Target, the SAM domain of the inactive protein tyrosine kinase pTKL from Plasmodium falciparum: WSLREVIQWLMLCNVPVKWLISFYKNNITGDKLKYININTIRNELGIIAYGHAIKILQLIKNLQVM

Starting antibody Fv: VH: QVQLQQPGTELVNPGASLKMSCKTSGYTFRWESMHWVKQTPGQGLEWIGAITPFDSYTSYSQKFKGKATLTTDTSSSTAYMQLSSLTSEDSAVYYCAREDEDGFSYWGQGTSVTVSS VL: QIVLTQSPSSLAVSVGEKVTLSCKSSQSLILKANQKNALAWYQQKSGRSPKLLLHWASTRASGVPDRFTGSGSGTDFTLTISSVKAEDLAVYYCQQNYELPYTFGGGTKLEIK

Here is the predicted structure of the unmutated complex.
Amino acid sequence: WSLREVIQWLMLCNVPVKWLISFYKNNITGDKLKYININTIRNELGIIAYGHAIKILQLIKNLQVM
Amino acid sequence: QVQLQQPGTELVNPGASLKMSCKTSGYTFRWESMHWVKQTPGQGLEWIGAITPFDSYTSYSQKFKGKATLTTDTSSSTAYMQLSSLTSEDSAVYYCAREDEDGFSYWGQGTSVTVSS
Amino acid sequence: QIVLTQSPSSLAVSVGEKVTLSCKSSQSLILKANQKNALAWYQQKSGRSPKLLLHWASTRASGVPDRFTGSGSGTDFTLTISSVKAEDLAVYYCQQNYELPYTFGGGTKLEIK
Repeated sequence: WSLREVIQWLMLCNVPVKWLISFYKNNITGDKLKYININTIRNELGIIAYGHAIKILQLIKNLQVM
Repeated sequence: QVQLQQPGTELVNPGASLKMSCKTSGYTFRWESMHWVKQTPGQGLEWIGAITPFDSYTSYSQKFKGKATLTTDTSSSTAYMQLSSLTSEDSAVYYCAREDEDGFSYWGQGTSVTVSS
Repeated sequence: QIVLTQSPSSLAVSVGEKVTLSCKSSQSLILKANQKNALAWYQQKSGRSPKLLLHWASTRASGVPDRFTGSGSGTDFTLTISSVKAEDLAVYYCQQNYELPYTFGGGTKLEIK
């Protein structure tokens, strides 16, 4: 998936704009989604609260199953 | 107003298990993570682990794997921590705390656990 | 895991004095995405649960007086109380939420003479 496709899907999931910006700034393409874990979301994307990071991780896993 | 209610005191026998509660109100329990912290005079504050009620995803500090088990009951908006095989080293105050983007903004009052001989 | 070292372990000061508490991290706490430090400070009064004072190293939590200021970046952090009040008698903890497991400093006990 391209960066644009990842961002569009997250927008459909009602992800807050500030987190979409983090994905954009870090160029999180579909290829990178396979390697994202809880620590990556918190440390590299700046989504520090554990519950928020888990929500994002779950959305990413749902995308990969599609 | 967010509230986290914990029982104040638990006296337990060595070798037993203890399941303590953290009853929540004033926010949507399903969506926010609950964290547990141990406090002792000699070791200060130690992070035990976290659970997200939405999917019951858990994480534990390595020190507390096998000692602590985190669960939730969404119907009662209550988080639980079970401590197994209790010893005197488990005597401490145990806090639940809700994490938000500011950190641990809300804490329970703490449960003081005493493991008697 | 990330070790946080607080100093001093305790100190006693008079009302109105300025105090500076140190927290040093074994590794940088700067998040790449936003260039902010994943460090919080807590105040704990005797018999009470911890209270969040500062997050992101320097941002005051709601209702925290402006005499509490945070500074530092990377590995070295400072909590400053510009004019100590009697009610500031407490233990102060730093905490990193950069990575799991979260860790706390050993605390600094502030006493009022």

The site comprised a largely helical surface running from R42 to K55, including the loop residues I48 and A49, together with a neighbouring patch around K18. VH faced A49, Y50, G51, I54, K55 and K18, while VL covered R42 to L45 and I48 and also reached Y50. Residues are numbered sequentially along each chain, not by an antibody scheme; binder residues carry VH or VL, and all others belong to the target.

All structures and effects on binding were computed, not measured. Each mutant was compared with the parent sequence, meaning the best design up to that point.

## Mutant 1: VL A33K

VL A33, in CDR-L1, packed against E44 and L45. Its replacement by lysine was predicted to impair binding. The mutant could not be placed on the target with confidence. Although E44 offered an opposite charge, the long side chain may not have fitted a space suited to a methyl group.

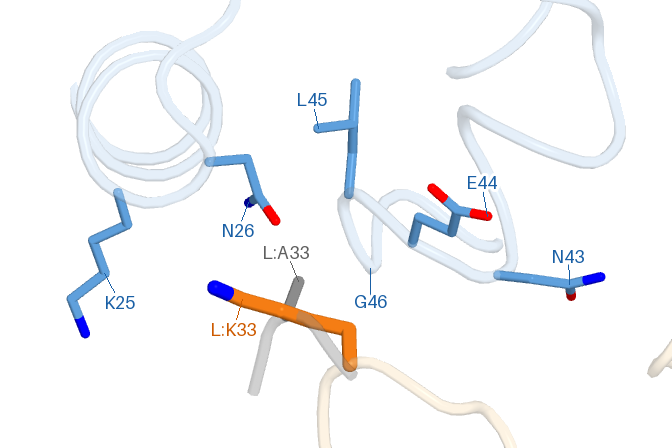
VL A33K near N43, E44 and L45, with the old side chain in gray, the new one in orange and target residues in blue. Only one of the repeated predictions is pictured each time, with dashes for its possible hydrogen bonds; the description keeps to bonds found in a majority of the models.

## Mutant 2: VH E32D

VH E32, in CDR-H1, only grazed H52. With aspartate there, computed binding went up sharply, and the mutant became the parent sequence. VH D32 hydrogen-bonded to H52, while VH F29 gained packing on H52 and VH F54 on G51; packing of VH S33 on Y50 and VL Y102 on R42 was lost. The shorter acid probably met the imidazole at a distance that let nearby aromatic rings settle onto the helix.

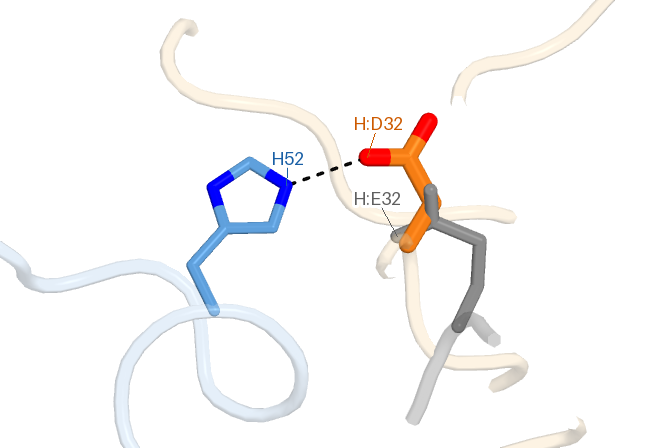
VH E32D beside target H52.

## Mutant 3: VH T52Y, VH F54E, VL L31H

In CDR-H2, VH T52 packed on Y50 and I54, and VH F54 on G51, I54 and K55; VL L31 lay against N43 and I48. The triple mutant underperformed in silico. VH Y52 took over the surface formerly covered by the phenylalanine, VH E54 made no stable contact, and VL H31 kept the leucine's partners. Placing a charge beside a largely nonpolar patch may have been costly, but no replacement was tested alone.

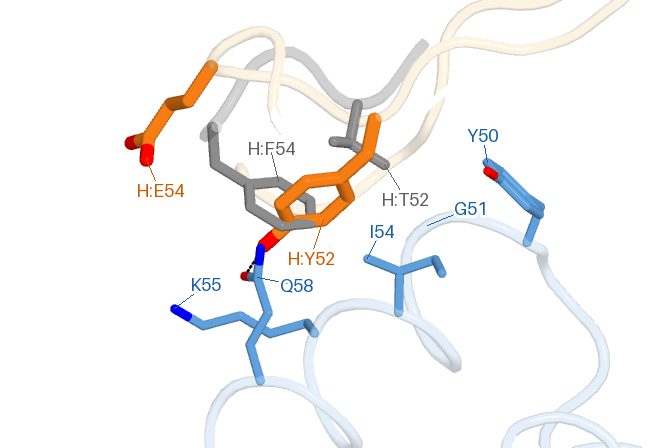
VH T52Y and VH F54E near Y50, G51, I54 and K55.

## Mutant 4: VH Y57M, VH E99A, VL A33T

VH Y57 packed on Y50 and I54, and VH E99 lay against A49 and hydrogen-bonded to the Y50 backbone. VL A33 touched E44 and L45 and shared a backbone hydrogen bond with N43. Predicted affinity was much lower after these replacements, which were discarded. No reliable binding mode emerged. Losing a ring, removing a carboxylate or adding a branched side chain could each have contributed.

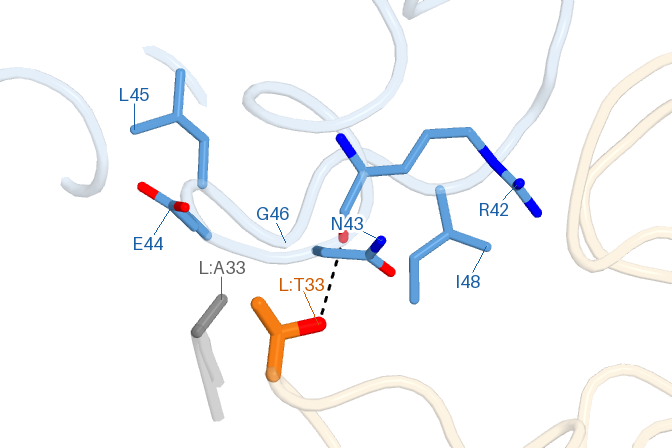
VL A33T among N43, E44, L45 and I48.

## Mutant 5: VH W31T, VH Y57S, VL N97E

VH W31 covered V15, W19 and K55, VH Y57 rested on Y50 and I54, and the VL N97 backbone bonded to R42. The mutant was predicted to bind far more weakly. VL E97 kept the backbone bond, but VH T31 and VH S57 scarcely reached the target, and VH F29 and VH F54 lost their packing on H52 and G51. Small polar residues probably could not supply the surface that the rings had buried.

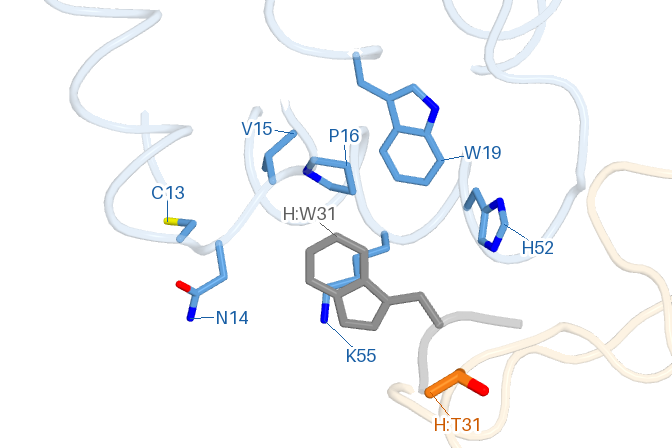
VH W31T near V15, W19, H52 and K55.

## Mutant 6: VH D32T

VH D32 hydrogen-bonded to H52. Threonine at this position was predicted to impair binding severely, and the aspartate was retained. The complex could not be modelled confidently, suggesting that a neutral, branched side chain was no substitute for the short carboxylate.

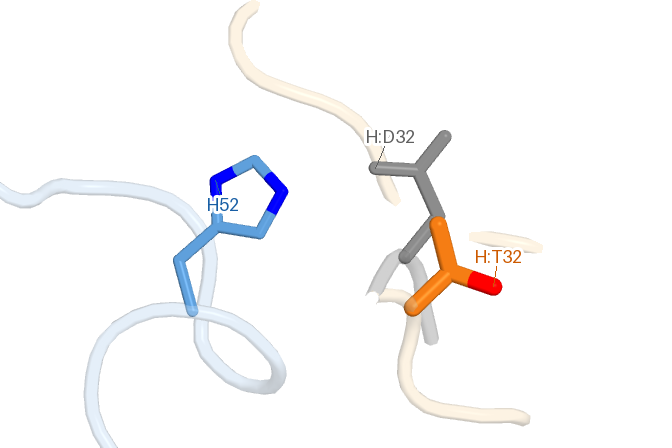
VH D32T next to target H52.

## Mutant 7: VH E99V

VH E99, in CDR-H3, contacted A49 and the backbone of Y50. Computed binding went down steeply with valine. VH V99 had no persistent partner, and although VH S33 and VH S59 gained contacts with Y50, CDR-H1 lost its hold on H52 and V15. Valine cannot accept a side-chain hydrogen bond, so the glutamate may have anchored the orientation of VH as a whole.

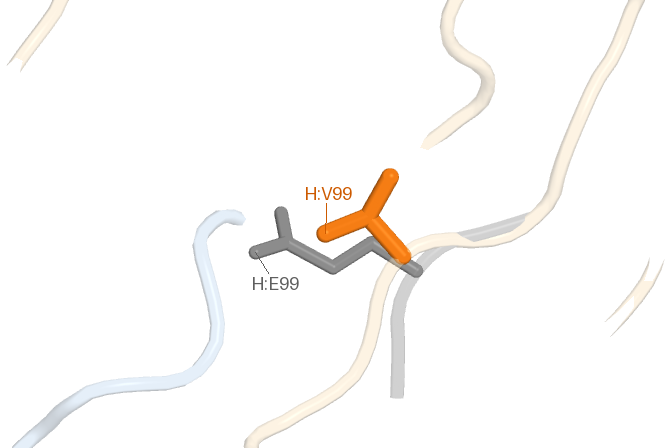
VH E99V, with the old binder laid onto the new pose and no target residue close enough to be drawn.

## Mutant 8: VL L31T

VL L31 packed on N43 and I48. Threonine left predicted affinity essentially unchanged, and the parent sequence was kept. VL T31 only brushed these residues, while VL Y102 regained packing on R42. Either the leucine contributed little or the new contact offset its loss.

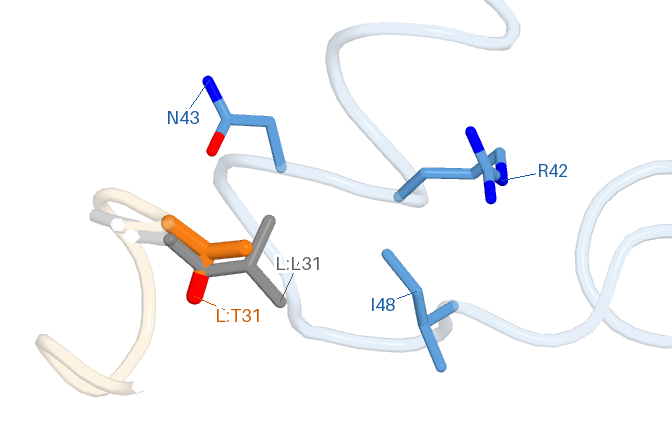
VL L31T near R42, N43 and I48.

## Mutant 9: VH S33G, VH T58D, VL K32R

VH S33 hydrogen-bonded to the G51 backbone, whereas VH T58 lay only marginally against Y50, and VL K32 against N43 and E44. The mutant performed about as well as the parent sequence in silico and was not adopted. VL R32 formed a salt bridge with E44, and VH Y57 and VH S59 gained hydrogen bonds to Y50. VH D58 remained peripheral and VH G33 lost the bond to G51, so gains and losses may have cancelled.

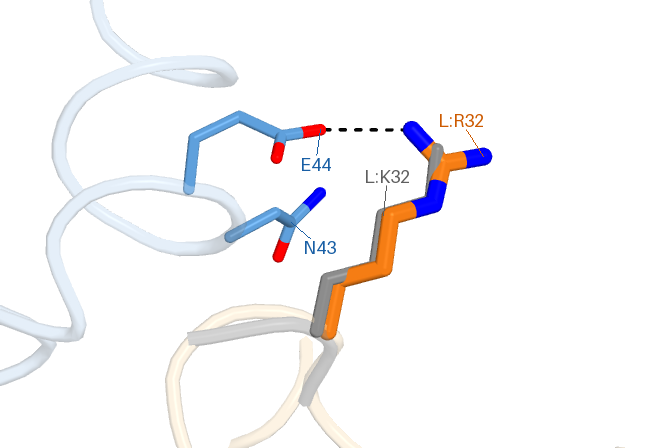
VL K32R beside N43 and E44.

## Mutant 10: VH D100T

VH D100, in CDR-H3, made only glancing contact with A49 and H52. The threonine mutant was predicted to bind much more weakly. VH T100 no longer approached H52, and VH F54 came away from G51. These small changes did not explain so large an effect; the aspartate may have shaped the loop or provided a favorable charge near H52.

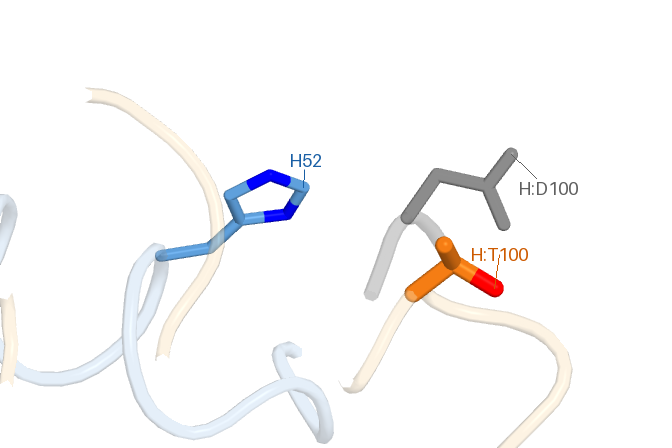
VH D100T near target H52.

## Mutant 11: VH E99R

This replacement reversed the charge of VH E99, which touched A49 and bonded to the Y50 backbone. Predicted affinity was far lower, and the glutamate stayed. No dependable pose was found. Arginine is bulkier and donates hydrogen bonds, so, like alanine and valine, it presumably could not serve as the acceptor that this backbone called for.

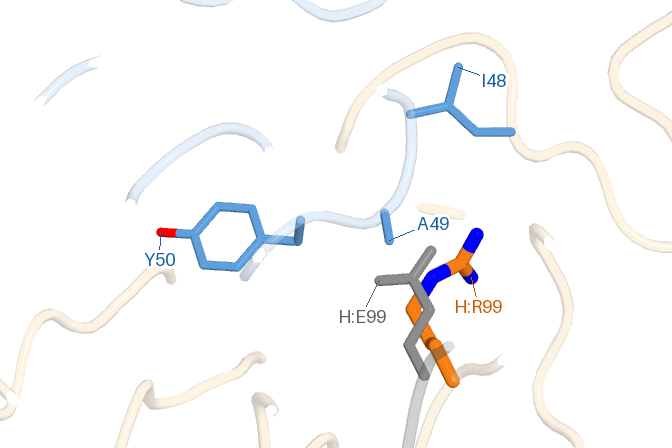
VH E99R near I48, A49 and Y50, with the mutant laid onto the earlier design's pose.

## Mutant 12: VL Y102D

VL Y102, in CDR-L3, hydrogen-bonded to R42 and to the I48 backbone. Computed binding went down with aspartate. VL D102 hardly touched R42 and formed no salt bridge. Despite its complementary charge, it was probably too short to reach where the tyrosine hydroxyl had been.

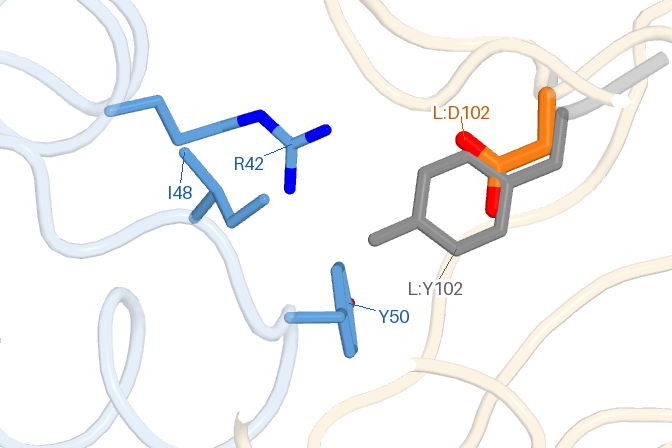
VL Y102D near R42, I48 and Y50.

## Mutant 13: VH D100E

VH D100, lightly touching A49 and H52, was lengthened by a methylene group. The mutant underperformed the parent sequence in silico, though less severely than the threonine mutant had. VH E100 kept the same faint contacts, but VH F54 lost its packing on G51 and I54. Together, the two mutants suggested that both charge and length mattered, perhaps indirectly.

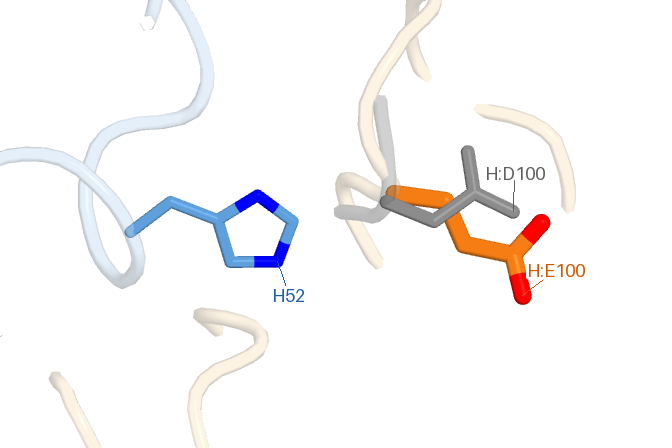
VH D100E near target H52.

## Mutant 14: VH D32E, VH Y57V, VL L100M

VH D32 bonded to H52, VH Y57 packed on Y50 and I54, and VL L100 also lay on Y50. The combination was predicted to impair binding greatly and was dropped. VH E32 still bonded to H52 and VL M100 still touched Y50, but VH V57 reached only I54. VH F29 came off H52, and VH W31 off V15 and W19. This resembled a reversal of mutant 2, in which the longer acid may have displaced CDR-H1, although the lost tyrosine could also have contributed.

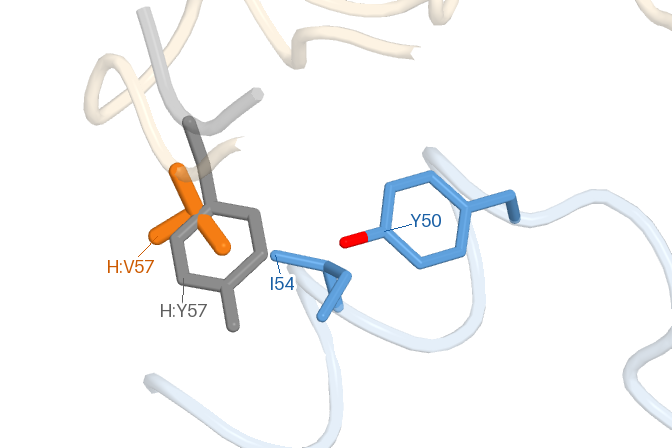
VH Y57V beside Y50 and I54.

## Mutant 15: VL N37S

VL N37, in CDR-L1, had no stable contact with the target. Serine was predicted to improve binding, and this mutant became the parent sequence. VL S37 did not engage the target either, but VL K32 gained packing on E44 and VH W31 on P16. The effect was presumably indirect, perhaps through a small adjustment of the loop.

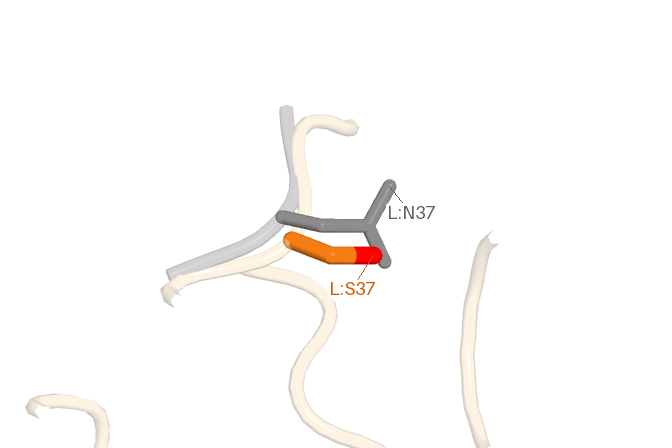
VL N37S, with no target residue close enough to be drawn.

## Mutant 16: VH Y57H, VL N97Y, VL Y98R

VH Y57 packed on Y50 and I54, while VL N97 and VL Y98 bonded to R42 through their backbones. The mutant was predicted to bind more tightly, and all three replacements were carried forward. VH H57 kept a ring against I54 and hydrogen-bonded to Y50, as did the backbones of VH T58 and VH S59. In CDR-L3 the bonds to R42 persisted, VL Y97 added packing on I48, and VL R98 packed on and hydrogen-bonded to N43. Adding side-chain contacts while preserving backbone bonds was the likely benefit, though no single replacement could be credited.

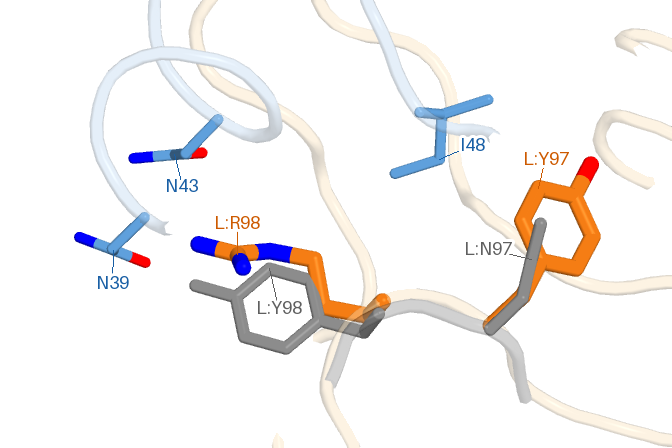
VL Y98R and VL N97Y near N39, N43 and I48.

## Mutant 17: VH S33N, VL K32R, VL R98F

VH S33 bonded to the G51 backbone, VL K32 engaged N43 and E44, and VL R98 bonded to R42 and N43. Computed binding went down markedly, and the parent sequence was retained. VL R32 again bridged to E44, but VL F98 lost the hydrogen bond to N43, and VH N33 packed on Y50 instead of bonding to G51. CDR-H1 gained some contacts, including one from VH R30 to N14, yet lost those of VH D32 and VH F29 with H52 and of VH W31 with V15. As mutant 9 had tolerated the arginine, crowding by VH N33 or the lost N43 bond seemed likelier causes.

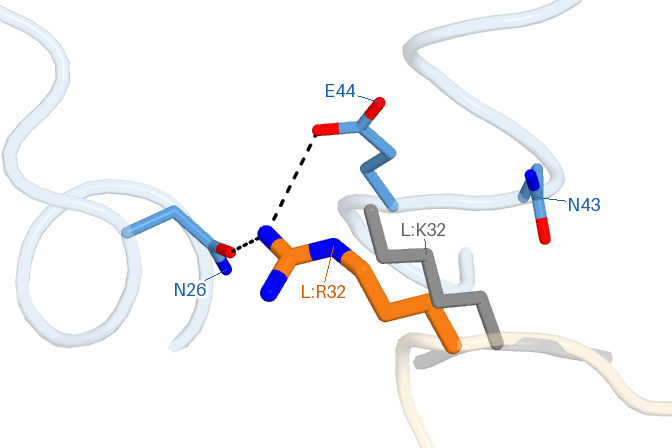
VL K32R near N26, N43 and E44.

## The resulting design

The best design was mutant 16: VH: QVQLQQPGTELVNPGASLKMSCKTSGYTFRWDSMHWVKQTPGQGLEWIGAITPFDSHTSYSQKFKGKATLTTDTSSSTAYMQLSSLTSEDSAVYYCAREDEDGFSYWGQGTSVTVSS VL: QIVLTQSPSSLAVSVGEKVTLSCKSSQSLILKANQKSALAWYQQKSGRSPKLLLHWASTRASGVPDRFTGSGSGTDFTLTISSVKAEDLAVYYCQQYRELPYTFGGGTKLEIK

It differed from the start by VH E32D, VH Y57H, VL N37S, VL N97Y and VL Y98R. Its predicted affinity was far higher, and its interface was modelled with confidence.

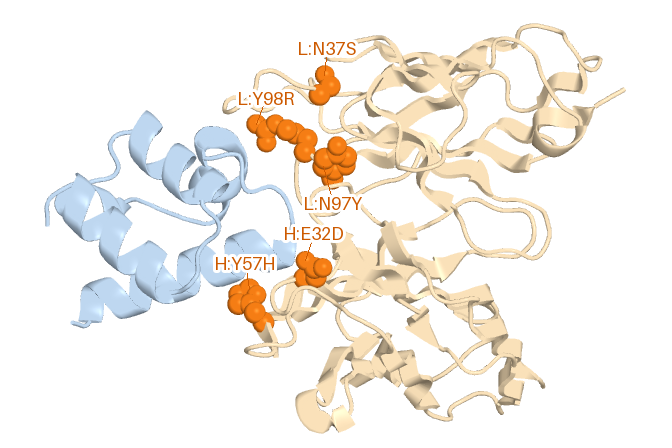
The whole final complex, with the target in pale blue, the binder in pale orange and side chains that differ from the start as orange spheres.

## What the target favored

The predictions favored precisely sized acids around A49 to H52: aspartate at VH 32 for H52, glutamate at VH 99 for the Y50 backbone, and aspartate at VH 100 despite its sparse contacts. VH E101 paired with K18 but was not varied. Rings surrounded these acids, with VH F29 on H52, VH W31 on V15, W19 and K55, VH F54 on G51, I54 and K55, and VH H57 on Y50 and I54. The support for the last three came only from combined replacements.

Along R42 to I48, the predictions favored backbone hydrogen bonds from VL, a small residue at VL 33 and the long reach of tyrosine at VL 102. Serine at VL 37 helped without touching the target, and tyrosine at VL 97 and arginine at VL 98 were favored as part of a set. VL 31 tolerated threonine.

The changes to avoid, on these predictions, were neutralizing or reversing the acids at VH 32, 99 and 100, lengthening either aspartate, stripping away the rings, and enlarging VL A33 or possibly VH S33. Adding an opposite charge near E44 or R42 brought no computed gain in the mutants that tried it alone; fit appeared to matter as much as charge.